# Reshaping a nanobody interface with an HK97 gp10 family phage protein

The nanobody in this study covered a mostly helical surface of an HK97 gp10 family phage protein from Hyphomicrobiales. One helix presented a row of acidic side chains, a neighbouring helix offered valine and leucine, and arginine and lysine residues lay nearby.

Target sequence: MVKQTLSASVRQFANMTKMQMRDVFAESVQDVVDAAQLPRAKGGRIPVDTGNLRNSLASGLNGTIGAPDATSYVVTLSQLELGDIAQFAWTAPYARRIELGFSGTDSLGRTYEQAGAHFLGSAVAQWPQFVTANAARLEK

Starting nanobody: QLQLVESGGGLVQAGGSMRLSCAASRNVIDFDVGWHRQAPGKQRELVAKIRILLPLYADSVKGRFTISRDNTKNTVYLQMNSLKVEDTAVYYCAAYDRYYDQDYWGQGTQVTVSS

Predicted complex (target, then binder):
């Protein structure tokens, strides 16, 4: 399981109304999850074979996480109120191994190494740029 | 599959108002939805888009047009106020499925603004 929690920072949303902060926050969280779900074939980092990893995404607010659904985060975010905590988890058993990579040896002495895909970490790193871009869309 | 059907177009005088509707054949709450337009001899351009709560408008329509959606009716709306002759175009409803990276388009509705 790979899990990510996002919450608004007061400094990052300074000089916005409460409604503007909610809107920019929800849109920016969607940008993060969109980037995390972008397949390698489309220039992202999440591997897609059968789609099980992408389909294992579960989303929720304030500690309540729903059933896995690869696109449920949009519905979840449409219900967001200012002050809510948005939470996302890739619930496939191997999700952490894909994100972070691994190395190990099996009982036959075979060595396995895999570099991490960092599909979530790379998406989260874009958070400041997403917020800036979405704030620039506010109606003046 | 998803089908989009626009309605509400027609002839209107400059300065008037018009509301376009787009009926979706299924729930589109998790789609990015919007309106594009194409004037004769020009490329199709984005007019308005909404993903969750934050709408995006073309500069030429800001303050005059409002996009909204009613998810209980699977319908997307474009309220157009203070219409200008340069708003004359075929208006297309669009929906984007981010999971499959697939766009869906309506057939379009003609809006004609007379001076």
């Amino acid at each position: 399981m790979v899990k990510q929690t996002l919450s608004a920072s007061v400094r990052q949303f300074a000089n916005m109304t409460k409604m503007q902060m909610r809107d920019v926050f929800a849109e920016s969280v969607q940008d993060v999850v969109d980037a995390a779900q972008l397949p390698r074939a489309k220039g992202g980092r999440i591997p897609v074979d059968t789609g099980n990893l992408r389909n294992s995404l579960a989303s929720g607010l304030n500690g309540t996480i729903g059933a896995p659904d690869a696109t449920s985060y949009v519905v979840t975010l449409s219900q967001l109120e200012l002050g809510d905590i948005a939470q996302f988890a890739w619930t496939a058993p191997y999700a952490r191994r894909i994100e972070l990579g691994f190395s190990g040896t099996d009982s036959l002495g075979r060595t396995y190494e895999q570099a991490g895909a960092h599909f979530l970490g790379s998406a989260v790193a874009q958070w400041p740029q997403f917020v800036t871009a979405n704030a620039a869309r506010l109606e003046k | 599959q998803l089908q989009l059907v626009e309605s509400g177009g027609g002839l209107v005088q400059a300065g008037g108002s018009m509301r376009l509707s787009c009926a979706a054949s299924r729930n589109v709450i998790d789609f990015d939805v919007g309106w594009h337009r194409q004037a004769p001899g020009k490329q199709r351009e984005l007019v308005a888009k909404i993903r969750i709560l934050l709408p995006l408008y073309a500069d030429s329509v800001k303050g005059r047009f409002t996009i909204s959606r009613d998810n209980t009716k699977n319908t997307v709306y474009l309220q157009m106020n203070s219409l200008k002759v340069e708003d004359t175009a075929v208006y297309y409803c669009a929906a984007y499925d981010r999971y499959y990276d697939q766009d869906y388009w309506g057939q379009g509705t003609q809006v004609t603004v007379s001076s």

All structures were predicted, and every outcome came from comparing computed interfaces rather than from measurement. Residues are numbered sequentially along each chain, not by an antibody scheme.

In the starting model, the binder's CDR1 loop rested on target Thr71 and Val75. CDR2 lay along the acidic helix, and CDR3 reached target Asp34, Lys42 and Arg54. Each variant made one substitution in the best design so far.

## R51H in CDR2

With R51H, the predicted association with the target deteriorated, and the starting design stayed in place. Binder Arg51 had formed salt bridges with target Glu27, Asp31 and Asp34 while leaning on Gln30. The variant could not be placed reliably on the target. Histidine is shorter and mostly neutral, so it probably could not engage this acidic cluster as arginine did.

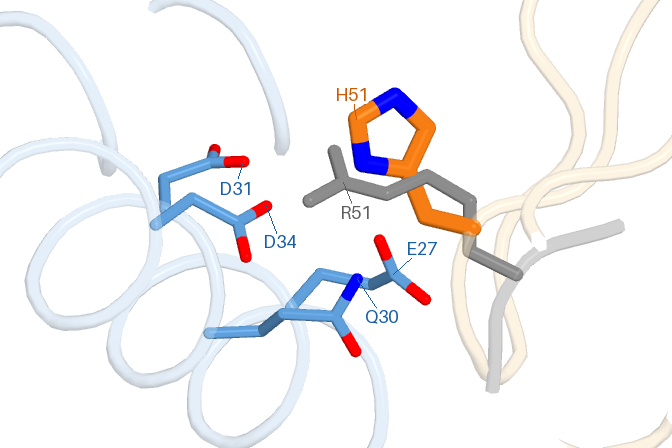
R51H is shown with the old side chain in gray, the new one in orange, and target Glu27, Gln30, Asp31 and Asp34 in blue. The close-ups each come from a single predicted structure, whose polar contacts are dashed; the text goes by what most predictions agree on, which may be fewer bonds.

## I52L in CDR2

When I52L was introduced, the complex was predicted to be tighter, and the substitution was carried forward. Binder Ile52 had touched target Gln30, Leu77 and Ser78; leucine kept these partners and added Ala26 and Glu27. Binder Leu53 and Leu54 gained backbone hydrogen bonds to target Glu27. Leu54 also traded packing against target Arg137 for Val24, while binder Arg51 left target Gln30. Moving the side-chain branch farther from the backbone may have seated the whole loop better.

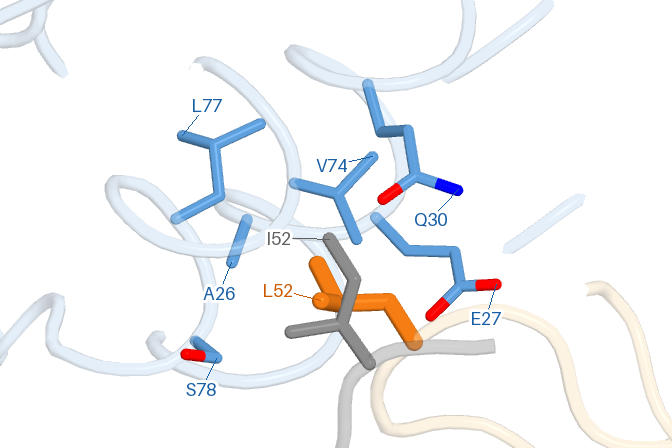
I52L is shown among target Ala26, Glu27, Gln30, Leu77 and Ser78.

## L54K in CDR2

In the L54K variant, predicted recognition was far poorer than in the best design so far, so leucine remained. Binder Leu54 had nestled against target Asp23, Val24, Glu27 and Asn134, with backbone hydrogen bonds to Glu27 and Arg137. Lysine gave no dependable binding geometry. Despite the nearby acids, its charge may have been costly to bury beside target Val24 and Arg137.

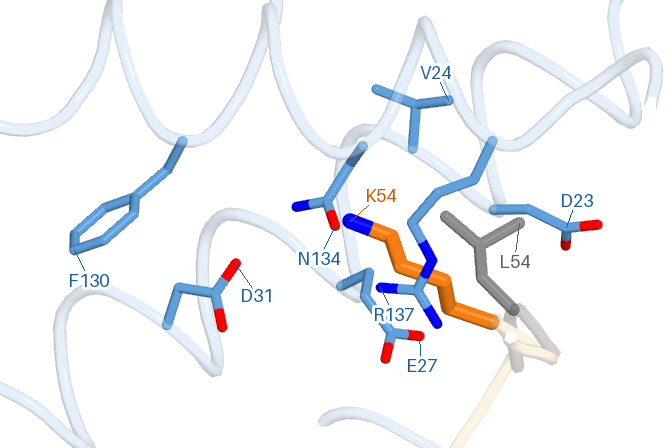
L54K is overlaid on the earlier pose, near target Asp23, Val24, Glu27, Asn134 and Arg137.

## Y99F in CDR3

The predicted affinity of Y99F showed little departure from the best design so far, and tyrosine was retained. Binder Tyr99 had lain against target Arg54, Ala70 and Thr71, with a hydrogen bond to Asn55 and a backbone hydrogen bond to Arg54. Phenylalanine kept only the packing with Arg54 and Ala70, suggesting that the hydrogen bonds contributed little.

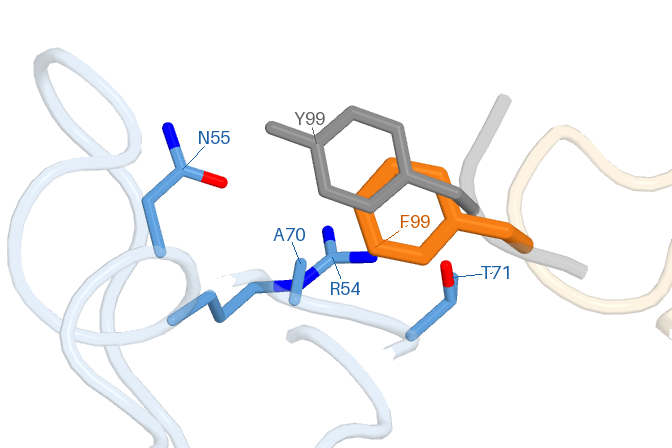
Y99F appears beside target Arg54, Asn55, Ala70 and Thr71.

## R98L in CDR3

Computed against the best design so far, R98L was negative for binding and was dropped. Leucine still touched target Asp34 but could not replace the salt bridge that binder Arg98 had made there. Binder Arg51 also lost its bridge to target Asp31, although it regained Gln30. Reduced charge pairing was the likely cost.

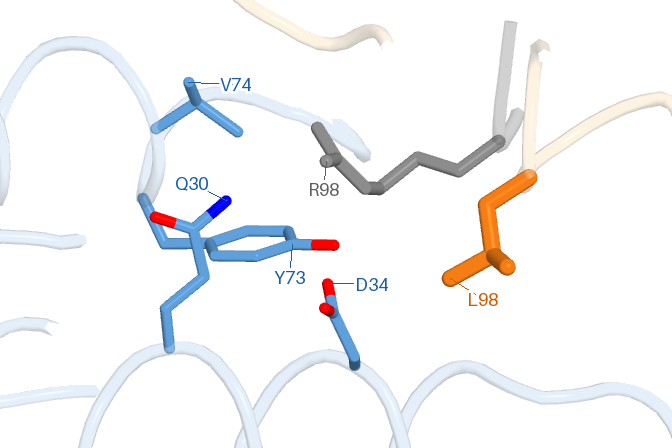
R98L is drawn with target Gln30, Asp34, Tyr73 and Val74.

## L52G in CDR2

Checked in silico, L52G looked like a large downgrade, and leucine stayed. Binder Leu52 had spanned target Ala26, Glu27 and Gln30 on one helix and Leu77 and Ser78 on its neighbour. With glycine, the nanobody's placement became uncertain. Removing the side chain probably left a gap and made the loop more flexible.

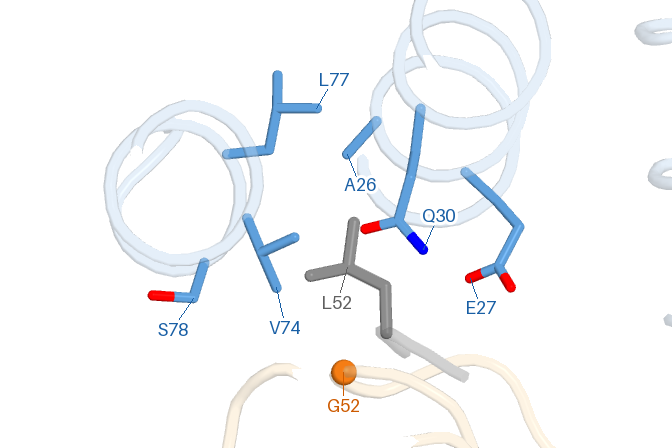
L52G is overlaid on the earlier pose, among target Ala26, Glu27, Gln30, Leu77 and Ser78.

## L53H in CDR2

With L53H, the modelled association improved, and this became the best design so far. Like the leucine before it, binder His53 rested on target Arg22 and Asp23 and made a backbone hydrogen bond to Glu27. The only new contact was binder Arg51 packing against target Glu27. A polar ring may have suited the charged surroundings better, though the contacts did not settle the cause.

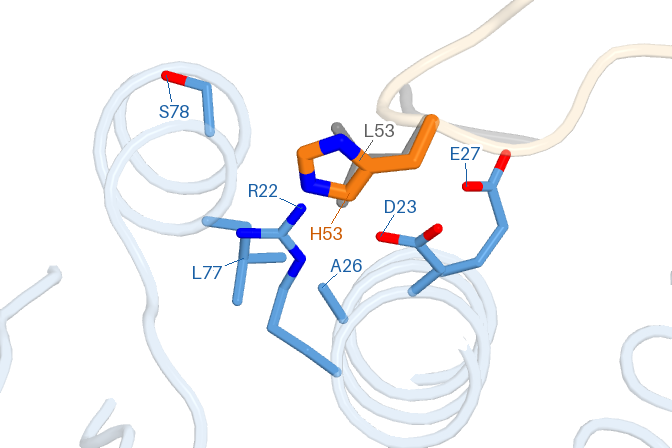
L53H is shown near target Arg22, Asp23, Ala26 and Glu27.

## Y100F in CDR3

When Y100F was introduced, the complex was predicted to be about as tight as before, and the substitution was not kept. Neither ring at binder position 100 made consistent contact with the target, so the hydroxyl apparently mattered little. Binder Ile29 picked up target Ser78 without evident benefit.

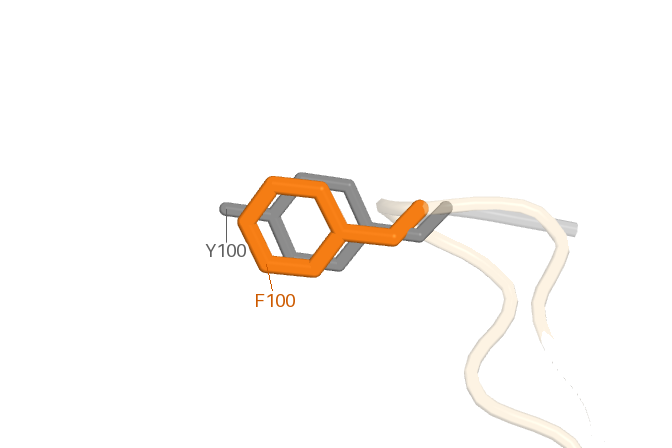
Y100F is shown with no target residue close enough to draw.

## R98G in CDR3

In the R98G variant, predicted recognition was far poorer, so arginine was kept. Binder Arg98 had paired with target Asp34 and lain against Val74; glycine maintained neither interaction. Binder Asp30 also lost its hydrogen bond to target Thr71. New contacts from binder Arg51 to target Gln30 and binder Lys62 to target Lys140 did not compensate. Together with R98L, this suggested that both charge and bulk were useful here.

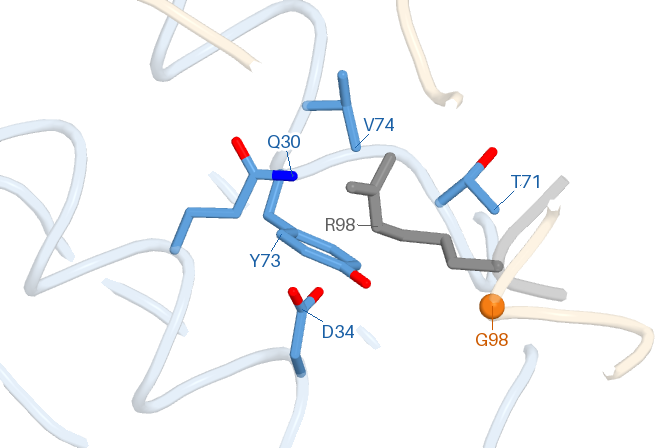
R98G appears with target Gln30, Asp34, Thr71, Tyr73 and Val74.

## H53E in CDR2

Predicted affinity declined sharply with H53E, and histidine remained. Binder His53 had contacted target Arg22, Asp23 and Glu27, whereas the glutamate variant yielded no trustworthy arrangement. Since both leucine and histidine had been accommodated, repulsion from target Asp23 and Glu27 was a plausible cause.

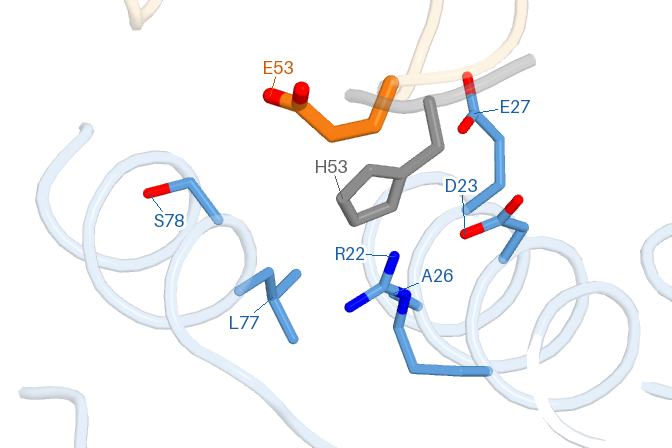
H53E is overlaid on the earlier pose, beside target Arg22, Asp23, Ala26 and Glu27.

## K49W in CDR2

The computed outcome of K49W was negative for binding, and it was set aside. Neither lysine nor tryptophan at binder position 49 engaged the target consistently, so the contacts did not explain the decline. The bulky ring might have crowded the nanobody's own loops.

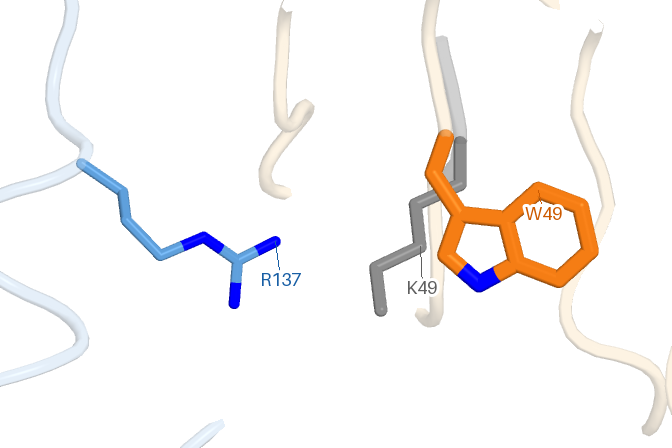
K49W is drawn with target Arg137.

## D30T in CDR1

D30T looked like an upgrade in silico and was carried forward. Binder Asp30 had touched target Thr71 and Val74 and hydrogen-bonded to Thr71. Threonine kept the packing but gave up the hydrogen bond. A neutral side chain with a methyl group may have suited this partly nonpolar patch better than a carboxylate, which is costly to strip of water.

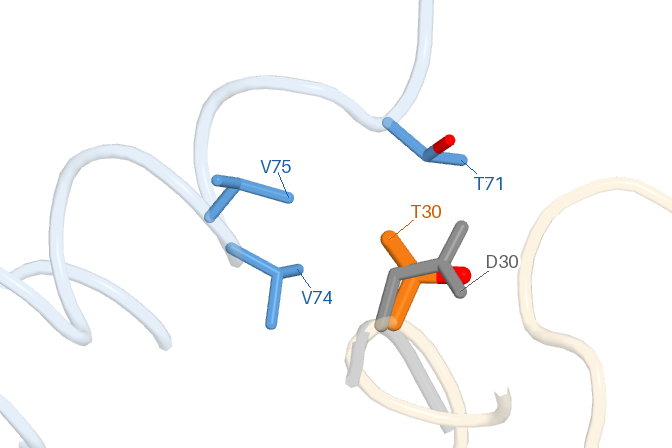
D30T is shown beside target Thr71, Val74 and Val75.

## L52G alongside binder Thr30 and His53

With L52G in this newer background, the predicted association deteriorated, and leucine was again retained. Glycine only grazed target Glu27 and Gln30, losing Ala26, Leu77 and Ser78. Binder His53 now reached target Ala26 and Ser78 and hydrogen-bonded to the backbone of Leu77. By covering some of the vacated surface, it may have made this loss milder than the earlier one.

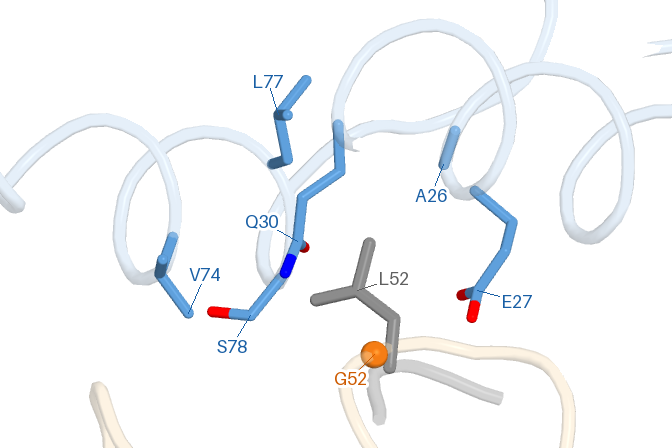
L52G appears among target Ala26, Glu27, Gln30, Leu77 and Ser78.

## Y99S in CDR3

When Y99S was introduced, the modelled complex was weaker, so tyrosine stayed. Serine hydrogen-bonded to target Thr71 but lost the ring's packing and the hydrogen bonds to Arg54 and Asn55. Phenylalanine had lost those same bonds at little cost, which pointed to the aromatic ring as the useful part of binder Tyr99.

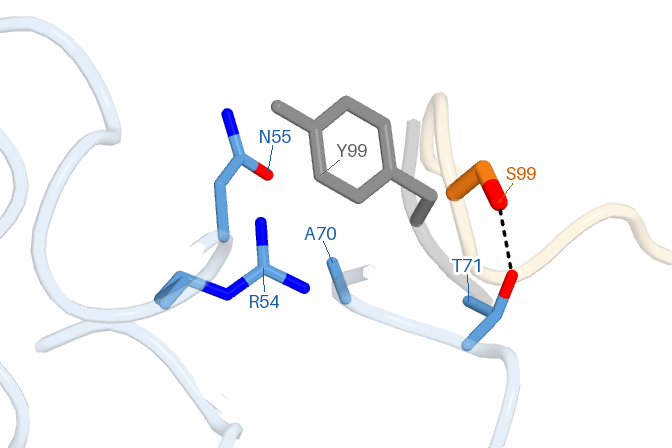
Y99S is drawn with target Arg54, Asn55, Ala70 and Thr71.

## L56V in CDR2

In the L56V variant, predicted recognition roughly equalled that of the best design so far, and the substitution was not adopted. Binder Leu56 had only brushed target Arg137, whereas valine packed against it. The firmer contact apparently added little.

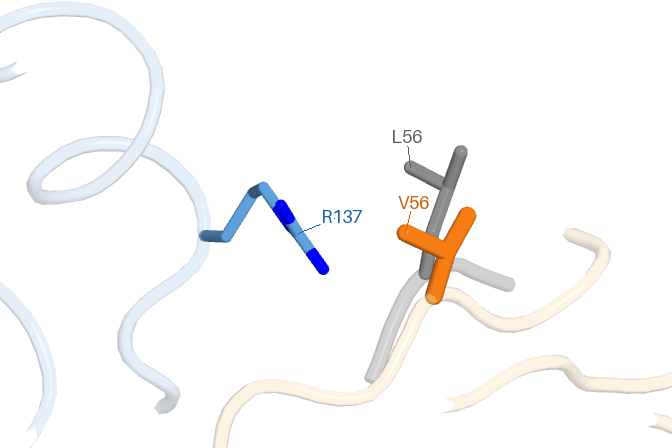
L56V is shown next to target Arg137.

## K49S in CDR2

Predicted affinity with K49S was essentially unchanged, and lysine was left in place. Neither residue at binder position 49 held a lasting contact with the target. Because serine also removed the charge, the earlier decline with tryptophan more likely reflected its bulk.

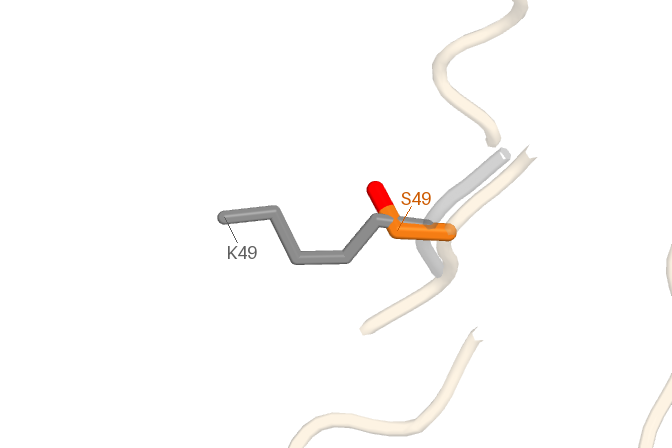
K49S is shown without any target residue near enough to draw.

## The resulting design

The best design overall combined D30T, I52L and L53H. It was predicted to bind far better than the starting nanobody, although confidence in its modelled interface was moderate.

Final nanobody: QLQLVESGGGLVQAGGSMRLSCAASRNVITFDVGWHRQAPGKQRELVAKIRLHLPLYADSVKGRFTISRDNTKNTVYLQMNSLKVEDTAVYYCAAYDRYYDQDYWGQGTQVTVSS

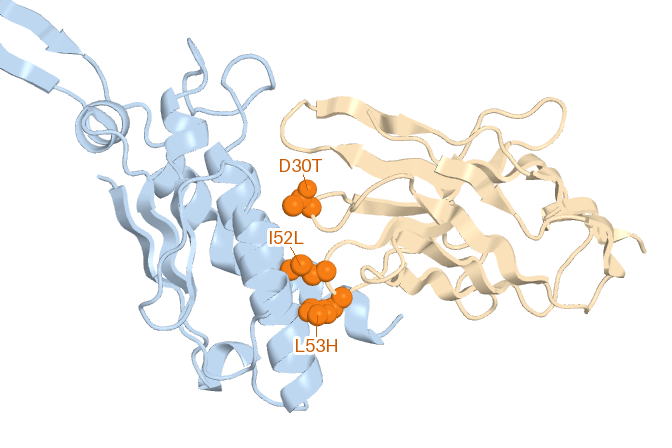
The whole final complex is shown with the target in pale blue, the binder in pale orange, and the side chains from D30T, I52L and L53H as orange spheres.

## What this target wants from a binder

The predictions favored arginine facing the acidic helix. Binder Arg51 paired with target Glu27, Asp31 and Asp34, and binder Arg98 paired with Asp34 while resting on Thr71 and Val74.

They also favored a closely fitted CDR2, with leucine at binder position 52 spanning the helices, histidine at 53 beside target Arg22 and Asp23, and leucine at 54 against target Val24 and Asn134. Elsewhere in the binder, threonine was preferred to aspartate at 30, and either tyrosine or phenylalanine served at 99. Binder Ile29 on target Val75 and binder Asp101 paired with target Lys42 completed the interface, but neither was varied.

The predictions argued most strongly against glycine at binder positions 52 and 98, glutamate at 53 and lysine at 54. They also disfavored histidine at 51, leucine at 98, serine at 99 and tryptophan at 49, whereas K49S, L56V and Y100F made little difference. Every predicted gain came from a similarly sized side chain at a position that already touched the target.